Q: How does a small protein hold on to a surface that mixes exposed strand backbone, hydrophobic patches and charges of both signs? That is the problem posed by this site on a DUF4288 domain-containing protein from Streptomycetaceae.

The target sequence is MAAADVADEKSWYAVRCVFRWDAWEGAPYEERLTLWQAVSMDQAIARAEGEARTYARENGHRYLELAQCYHLATGGRPDDGDEVFSLLRDSSLDEEAYLDRHFDTGREHQGVTTEG

The starting minibinder, 86 residues long, is SPKYQYFDEGDEDNPQARLIIMMAQFVILLRSGDPDLDRDEDIERMEELVEDMKAEAAASGDEEDANTAEDMEEELAAFKARIEQL

In silico complex, binder last:
Amino acid sequence: MAAADVADEKSWYAVRCVFRWDAWEGAPYEERLTLWQAVSMDQAIARAEGEARTYARENGHRYLELAQCYHLATGGRPDDGDEVFSLLRDSSLDEEAYLDRHFDTGREHQGVTTEG
Amino acid sequence: SPKYQYFDEGDEDNPQARLIIMMAQFVILLRSGDPDLDRDEDIERMEELVEDMKAEAAASGDEEDANTAEDMEEELAAFKARIEQL
Repeated sequence: MAAADVADEKSWYAVRCVFRWDAWEGAPYEERLTLWQAVSMDQAIARAEGEARTYARENGHRYLELAQCYHLATGGRPDDGDEVFSLLRDSSLDEEAYLDRHFDTGREHQGVTTEG
Repeated sequence: SPKYQYFDEGDEDNPQARLIIMMAQFVILLRSGDPDLDRDEDIERMEELVEDMKAEAAASGDEEDANTAEDMEEELAAFKARIEQL
């Protein structure tokens, strides 16, 4: 049966999470793009946000609860959580304006993760 | 629940999404030790994508296009810094 043959096949996803360094001069924003192998976009995001919260706690930064997920068709074997890049921006925008400026281009699809 | 944004195969015409995907794919290939990976060539292709977006923004005069081009340029610079560590 085709439905019964569905396996937990995994794909690579890149997930971009956004942070603020409140205690740093200028309270800059940071975005980090990390790689995850997962069975769904929802799973990749949940894992990336888990790492984001750990990263934020360990470094004294604040995760802004925004994730952008990119599904990849790819070969090879990086480690889960590998960082693709990290970008620190100085900005005078408050958080809502900052996210609107950089992460609300009108081309994004919207989703909601389910957390237990 | 936390919200998220996503991109899929239908977004291949989005130059910023294309750049992010190219950067992520590059890292996957680099970490896997792919013998056919050509760092200089792939970075050049990313630079061309950024320059094309900048030219498009200049031609259109659209503030949103200019913002996108600026973000892409900053993202590529951050990526280059990152891959020097790899």

A: It needs hydrogen bonds, shape and charge to match at once. Each candidate is compared with the parent sequence, meaning the best design so far. Every gain, loss or lack of change described here, like every structure, is computed rather than measured.

Q: What does E74R+R82Y, in the binder's third helix, do?

A: It scores below the parent sequence. In the parent, binder E74 touches target L87 and forms a salt bridge with target R89, while binder R82 hydrogen-bonds to the target's E83 backbone and lies against V84 and F85. An arginine facing R89 may be repelled, but the candidate has no reliable placement and neither mutation is isolated.

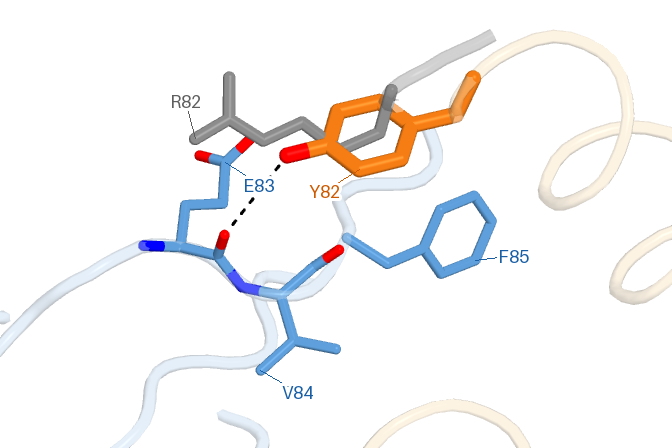
R82Y near target E83, V84 and F85, with the old side chain gray, the new one orange and target residues blue. The close-ups each come from a single predicted structure, whose polar contacts are dashed; the text follows the consensus of the predictions, so the two can differ.

Q: What about P2N, near the binder's amino terminus?

A: Predicted binding is essentially unchanged, so the parent sequence stays. Binder P2 hydrogen-bonds through its backbone to target T113. Such bonding may not require proline, although the position of the asparagine is uncertain.

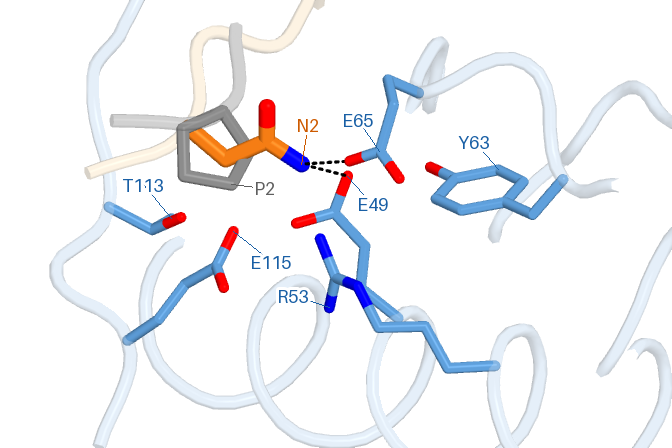
P2N with nearby target residues, including E65, T113 and E115.

Q: How does Y6R+E64M fare?

A: It is expected to be a weaker binder. Y6, on the binder's strand, nestles among target M41, C69, H109 and Q110 and pairs with the H109 backbone. Binder E64, in the third helix, has no lasting partner. Losing the aromatic ring could be costly, but the modelled complex is unreliable and either mutation could be responsible.

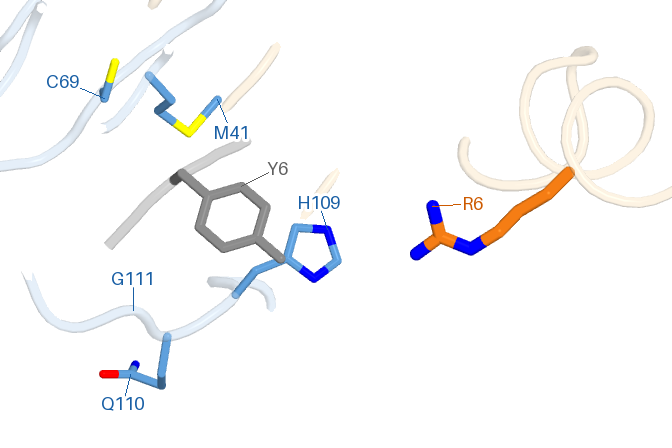
Y6R overlaid on the parent's pose, with target M41, C69, H109 and Q110.

Q: And E64L alone?

A: Predicted binding is reduced. Contacts do not explain this, since binder E64 has no steady hold on the target and the leucine candidate cannot be placed with confidence.

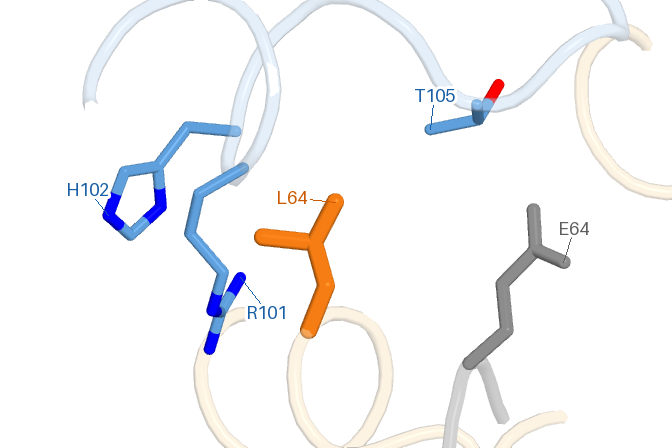
E64L overlaid on the parent's pose, near target R101, H102 and T105.

Q: What happens with N14V+E64K?

A: It scores about level with the parent sequence and is not kept. In the binder's loop, valine touches target R107 just as asparagine does, while binder K64 adds a hydrogen bond to the target's D104 backbone. Taken with the leucine and methionine candidates, this hints that position 64 prefers a polar side chain.

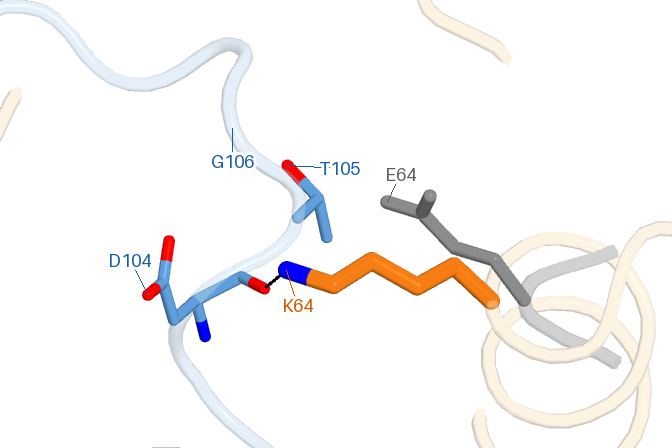
E64K beside target D104, T105 and G106.

Q: How does I21W+E74V compare?

A: It scores below the parent sequence. I21, in the binder's first helix, fits against target Y70 and L72, where tryptophan may be too bulky. Valine at binder position 74 cannot keep the salt bridge to target R89 and tends to favor helices less. With no trustworthy pose, both explanations remain inferences.

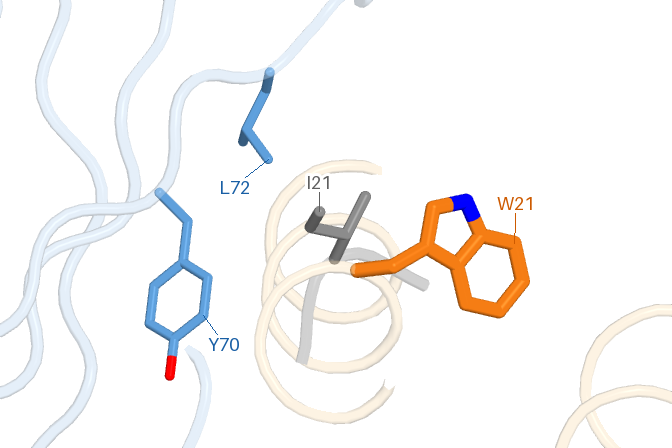
I21W overlaid on the parent's pose, with target Y70 and L72.

Q: What does E74M do by itself?

A: It leaves predicted binding about the same. Methionine retains the contact with target L87 and gives up the salt bridge to target R89. That bridge therefore seems dispensable when a long, neutral side chain takes its place. The parent sequence keeps E74.

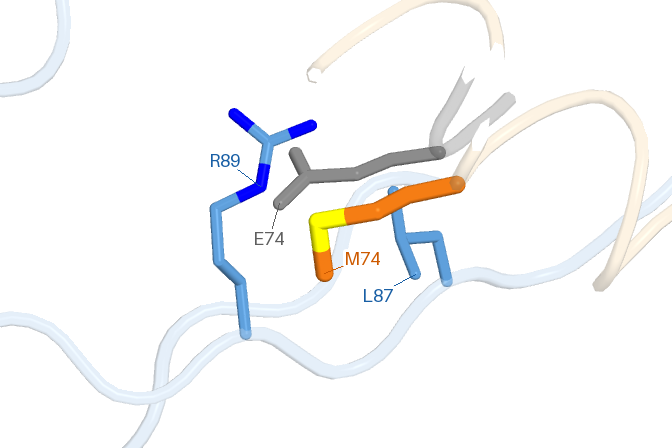
E74M beside target L87 and R89.

Q: And I20V+F79L?

A: The two sequences score alike, so the parent stays. Binder V20 still meets target L33 and Y70 but no longer reaches F85, and binder L79 preserves the contact with target V84. Elsewhere some packing is lost, while binder Q16 gains a hydrogen bond to target Y70. Modest trimming of these hydrophobic side chains appears tolerable.

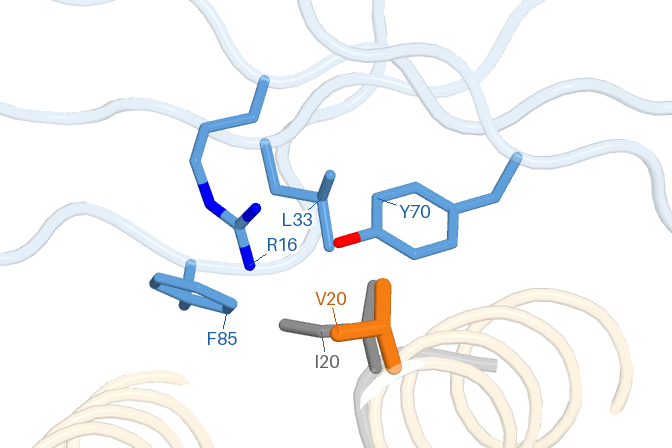
I20V among target R16, L33, Y70 and F85.

Q: What comes of Y4F, on the binder's strand?

A: Predicted binding is unchanged, and the mutation is not kept. Removing the hydroxyl removes a hydrogen bond to target D42, and contact with target A67 also goes. The ring remains against the target's M41, I45 and G111 to T113, suggesting that the hydroxyl contributes little.

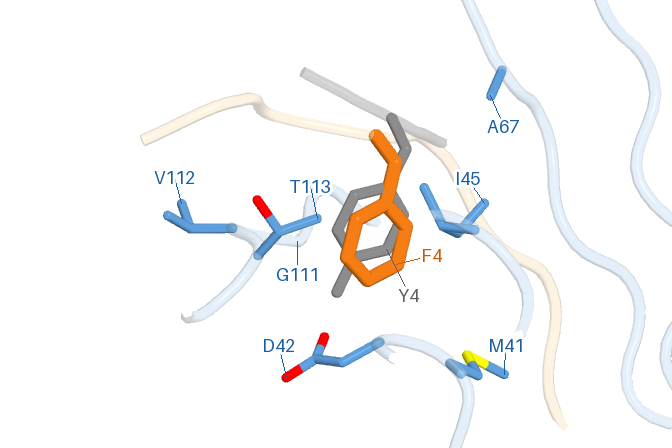
Y4F with surrounding target residues, including M41, D42, I45 and V112.

Q: What about N14E+R82Y?

A: It is expected to bind about as well as the parent sequence, which stays. Binder position 14 loses target R107, position 82 loses target E83, V84 and F85, and binder D71 loses its salt bridge to target R89. The contacts do not explain why these losses cost so little.

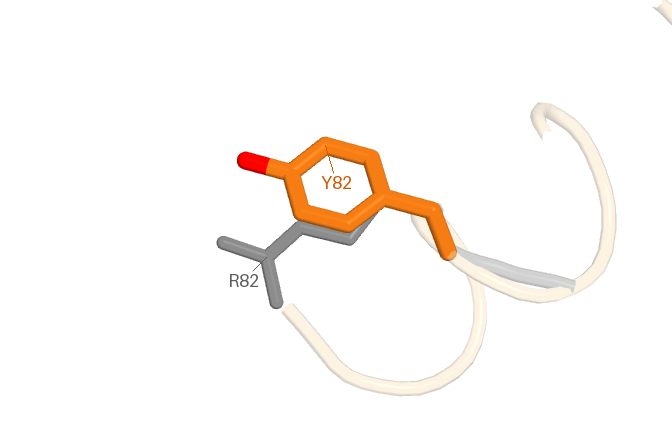
R82Y with the parent overlaid on the candidate's pose and no target residue close enough to draw.

Q: How does S32Y+N67W do?

A: It scores level with the parent sequence and is set aside. Binder S32 touches only target G76, whereas tyrosine lies along G76, R77 and P78 and hydrogen-bonds to that loop's backbone. Binder W67 stays against target R101 but loses the asparagine's hydrogen bond. The effects may cancel, or both may be small.

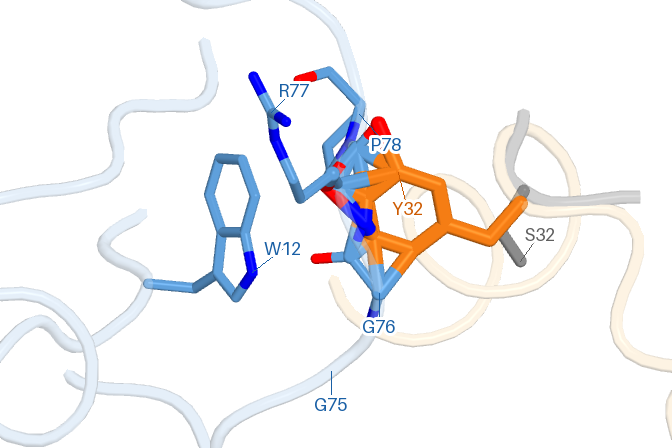
S32Y near target W12, G76, R77 and P78.

Q: And V27T, in the first helix?

A: Predicted binding is about the same, and valine stays. Binder V27 rests against target L35 and V84. Threonine has a similar branched shape and might fill the same space, but the pose is too uncertain to confirm that.

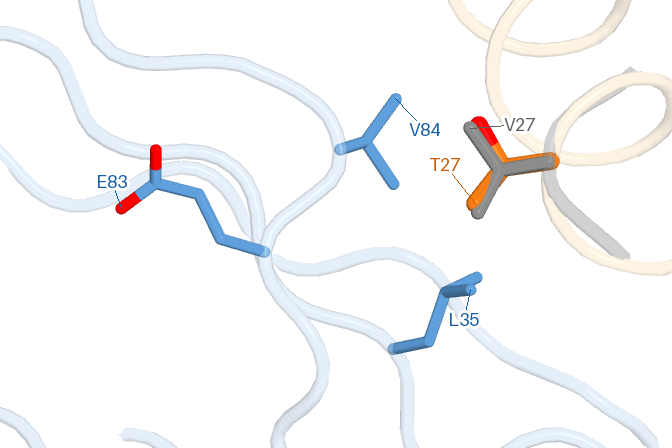
V27T near target L35, E83 and V84.

Q: What does I21M+R82H give?

A: This candidate scores above the parent sequence and replaces it. Binder M21 keeps the contacts with target Y70 and L72. Binder H82 keeps the hydrogen bond to the target's E83 backbone and the contacts with V84 and F85, and now also leans against E83. Elsewhere, binder E9 gains a hydrogen bond to target H71, and binder Q5 settles against target F103. Flexible methionine or compact histidine may fit more comfortably, but the credit cannot be divided.

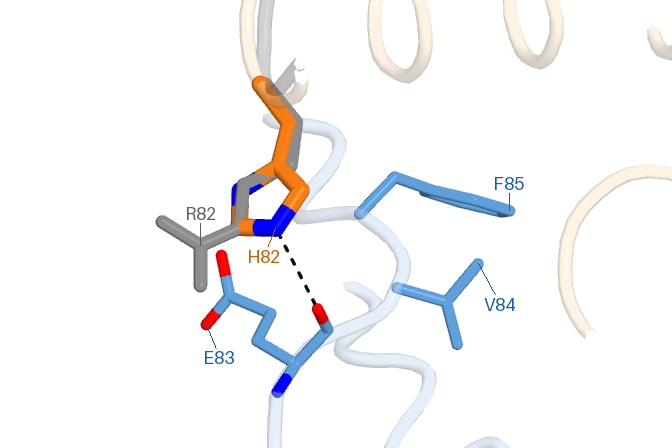
R82H beside target E83, V84 and F85.

Q: On that parent sequence, what does P2N+F79V do?

A: Predicted binding is greatly reduced, and no dependable pose emerges. In the parent, binder P2 bonds to target T113 and binder F79 covers target V84 and F85. Since P2N alone is neutral in the starting design, suspicion falls on F79V. Leucine is tolerated there in an earlier pair, so valine may be too short or may unsettle the helix.

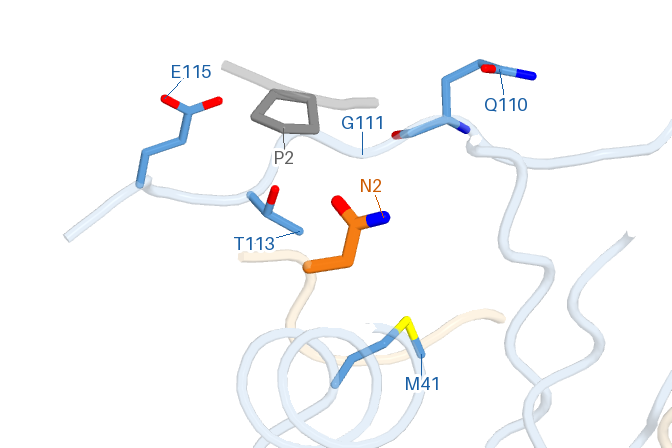
P2N overlaid on the parent's pose, near target M41, Q110, G111 and T113.

Q: What about Y4R?

A: It is expected to be a much stronger binder and becomes the parent sequence. Arginine gives up the tyrosine's hydrogen bond to target D42 and much of its packing, but keeps target I45 and the backbone pairing with G111. It forms a salt bridge with target E49, despite the like charge of R53 nearby. Binder K3 also begins pairing with the backbone of target E65 and A67. The new charge pair and longer strand pairing plausibly outweigh the lost packing.

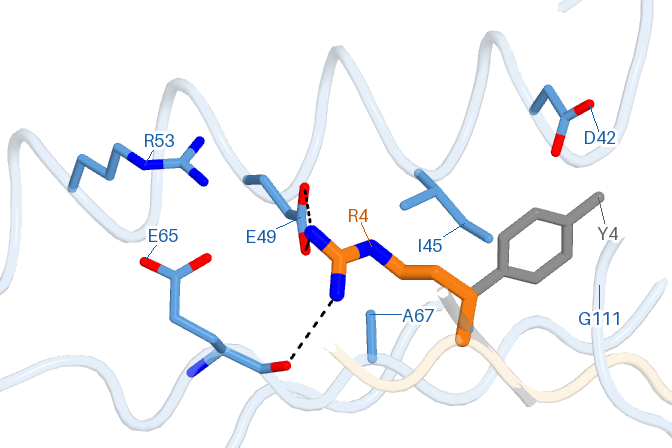
Y4R with surrounding target residues, including D42, I45, E49 and R53.

Q: How does G10L+I83V fare?

A: It scores far below the parent sequence. Neither binder position holds the target steadily, before or after, yet backbone bonds from binder R4 to target G111 and from binder Y6 to target H109 disappear. The effect looks indirect: glycine may allow a loop shape that leucine resists, or I83 may support the binder's fold.

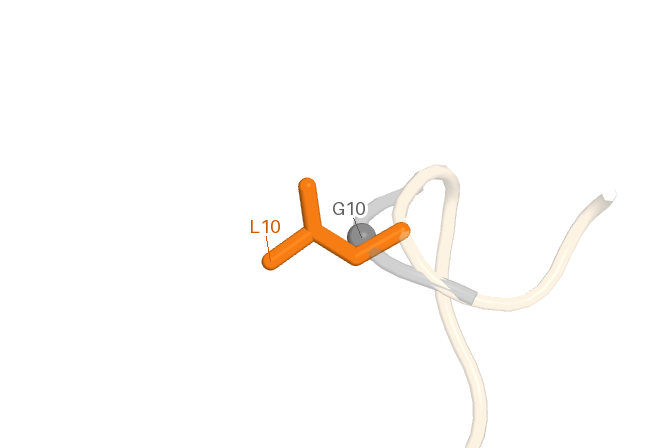
G10L, with no target residue close enough to draw.

Q: And D71Q+E75A, in the third helix?

A: A much weaker binder is expected. Binder D71 forms salt bridges with target R89 and R101 and a hydrogen bond with H102. Binder E75 pairs with target R16 and touches F85, though it sits near the target's acidic E31. Neither replacement keeps a steady contact, and binder E70 also loses its bridge to target R101. The acids probably anchor this helix, but their separate shares are unknown.

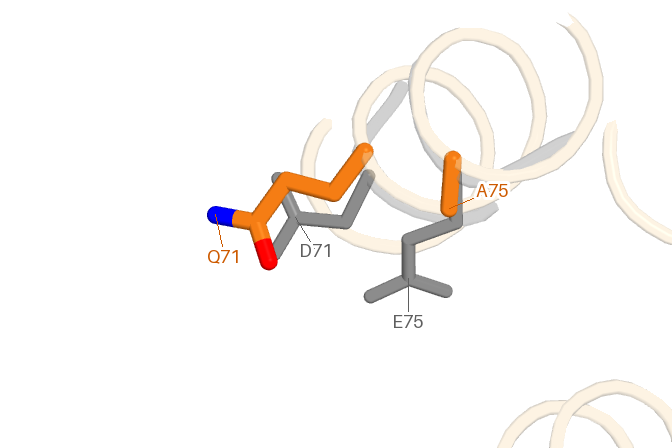
D71Q+E75A with the parent overlaid on the candidate's pose and no target residue close enough to draw.

Q: What happens with K3R+Q25T?

A: Predicted binding is improved, and both mutations enter the parent sequence. Binder R3 retains the lysine's backbone pairing and its contact with target L66, while reaching target L99 and forming salt bridges with E96 and D100. Binder T25 touches target T74 as glutamine does, and binder A17 now meets target Y70. Arginine's broad charged group offers the more visible explanation, although no candidate isolates it.

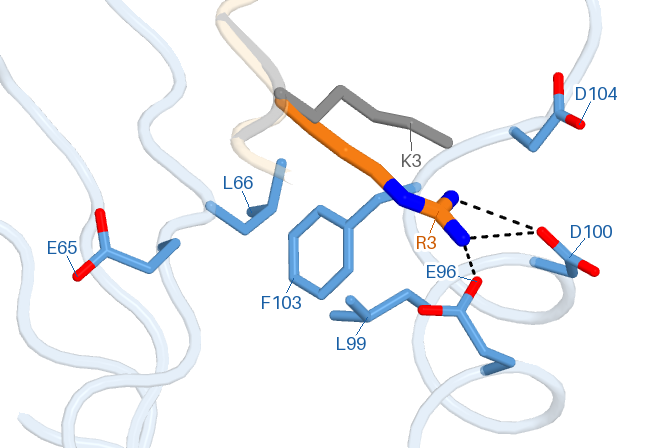
K3R with surrounding target residues, including L66, E96, L99 and D100.

Q: How does Q5M+D71E compare?

A: It scores far below the parent sequence and cannot be reliably placed. Binder Q5 pairs with the backbone of target A67 and C69, and its side chain hydrogen-bonds to target Q68 and the F103 backbone. Methionine lacks the amide for those side-chain bonds. Binder E71 keeps its charge, but the extra length may misalign it with target R89, R101 and H102. Either mutation could account for the drop.

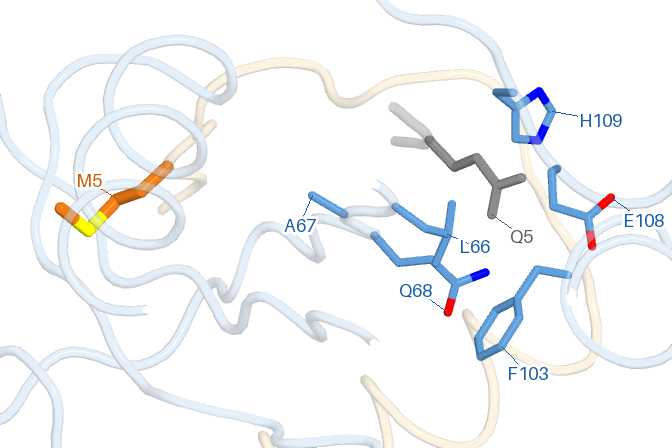
Q5M overlaid on the parent's pose, near target L66, Q68, F103 and E108.

Q: Which design is best overall?

A: The one carrying K3R+Y4R+I21M+Q25T+R82H. It scores far above the starting design, and its interface is predicted with confidence.

Its sequence is SPRRQYFDEGDEDNPQARLIMMMATFVILLRSGDPDLDRDEDIERMEELVEDMKAEAAASGDEEDANTAEDMEEELAAFKAHIEQL

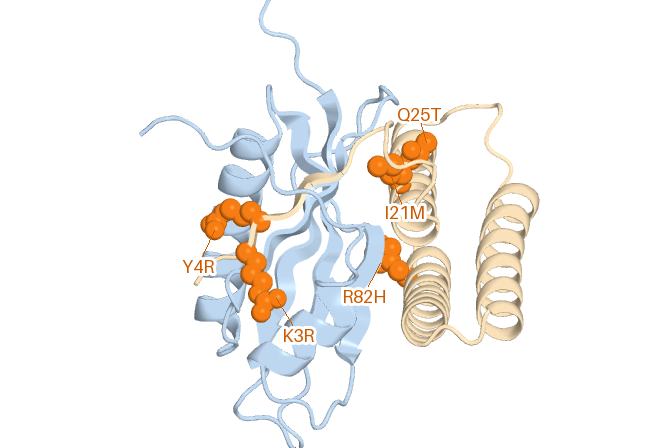
The whole final complex, with the target pale blue, the binder pale orange and the side chains that differ from the start as orange spheres.

Q: So what does this target want from a binder?

A: The predictions favor a binder strand, positions 3 to 7, that pairs with the target's backbone from E65 to H71. Along it, they favor arginine at position 4 for target E49, the clearest single gain, and probably arginine at position 3 for target E96 and D100. Binder Q5 supplies a hydrogen-bonding amide, and binder Y6 and F7 supply aromatic packing.

On the helices, the favored design places hydrophobic side chains at binder positions 20, 21, 27, 28 and 79, over the target's W12, L33, L35, Y70, L72, V84 and F85. Binder M21 and H82 are favored as a pair. Acids at binder positions 71 and 75 answer the target's R89, R101 and R16, whereas position 74 also accepts methionine.

The predictions argue against neutralizing binder D71 and E75 together, and against leucine at position 64. With less certainty, because these mutations come in pairs, they discourage replacing binder Q5, Y6 or G10, lengthening D71, or placing tryptophan at 21, arginine at 74, or valine at 74, 79 or 83.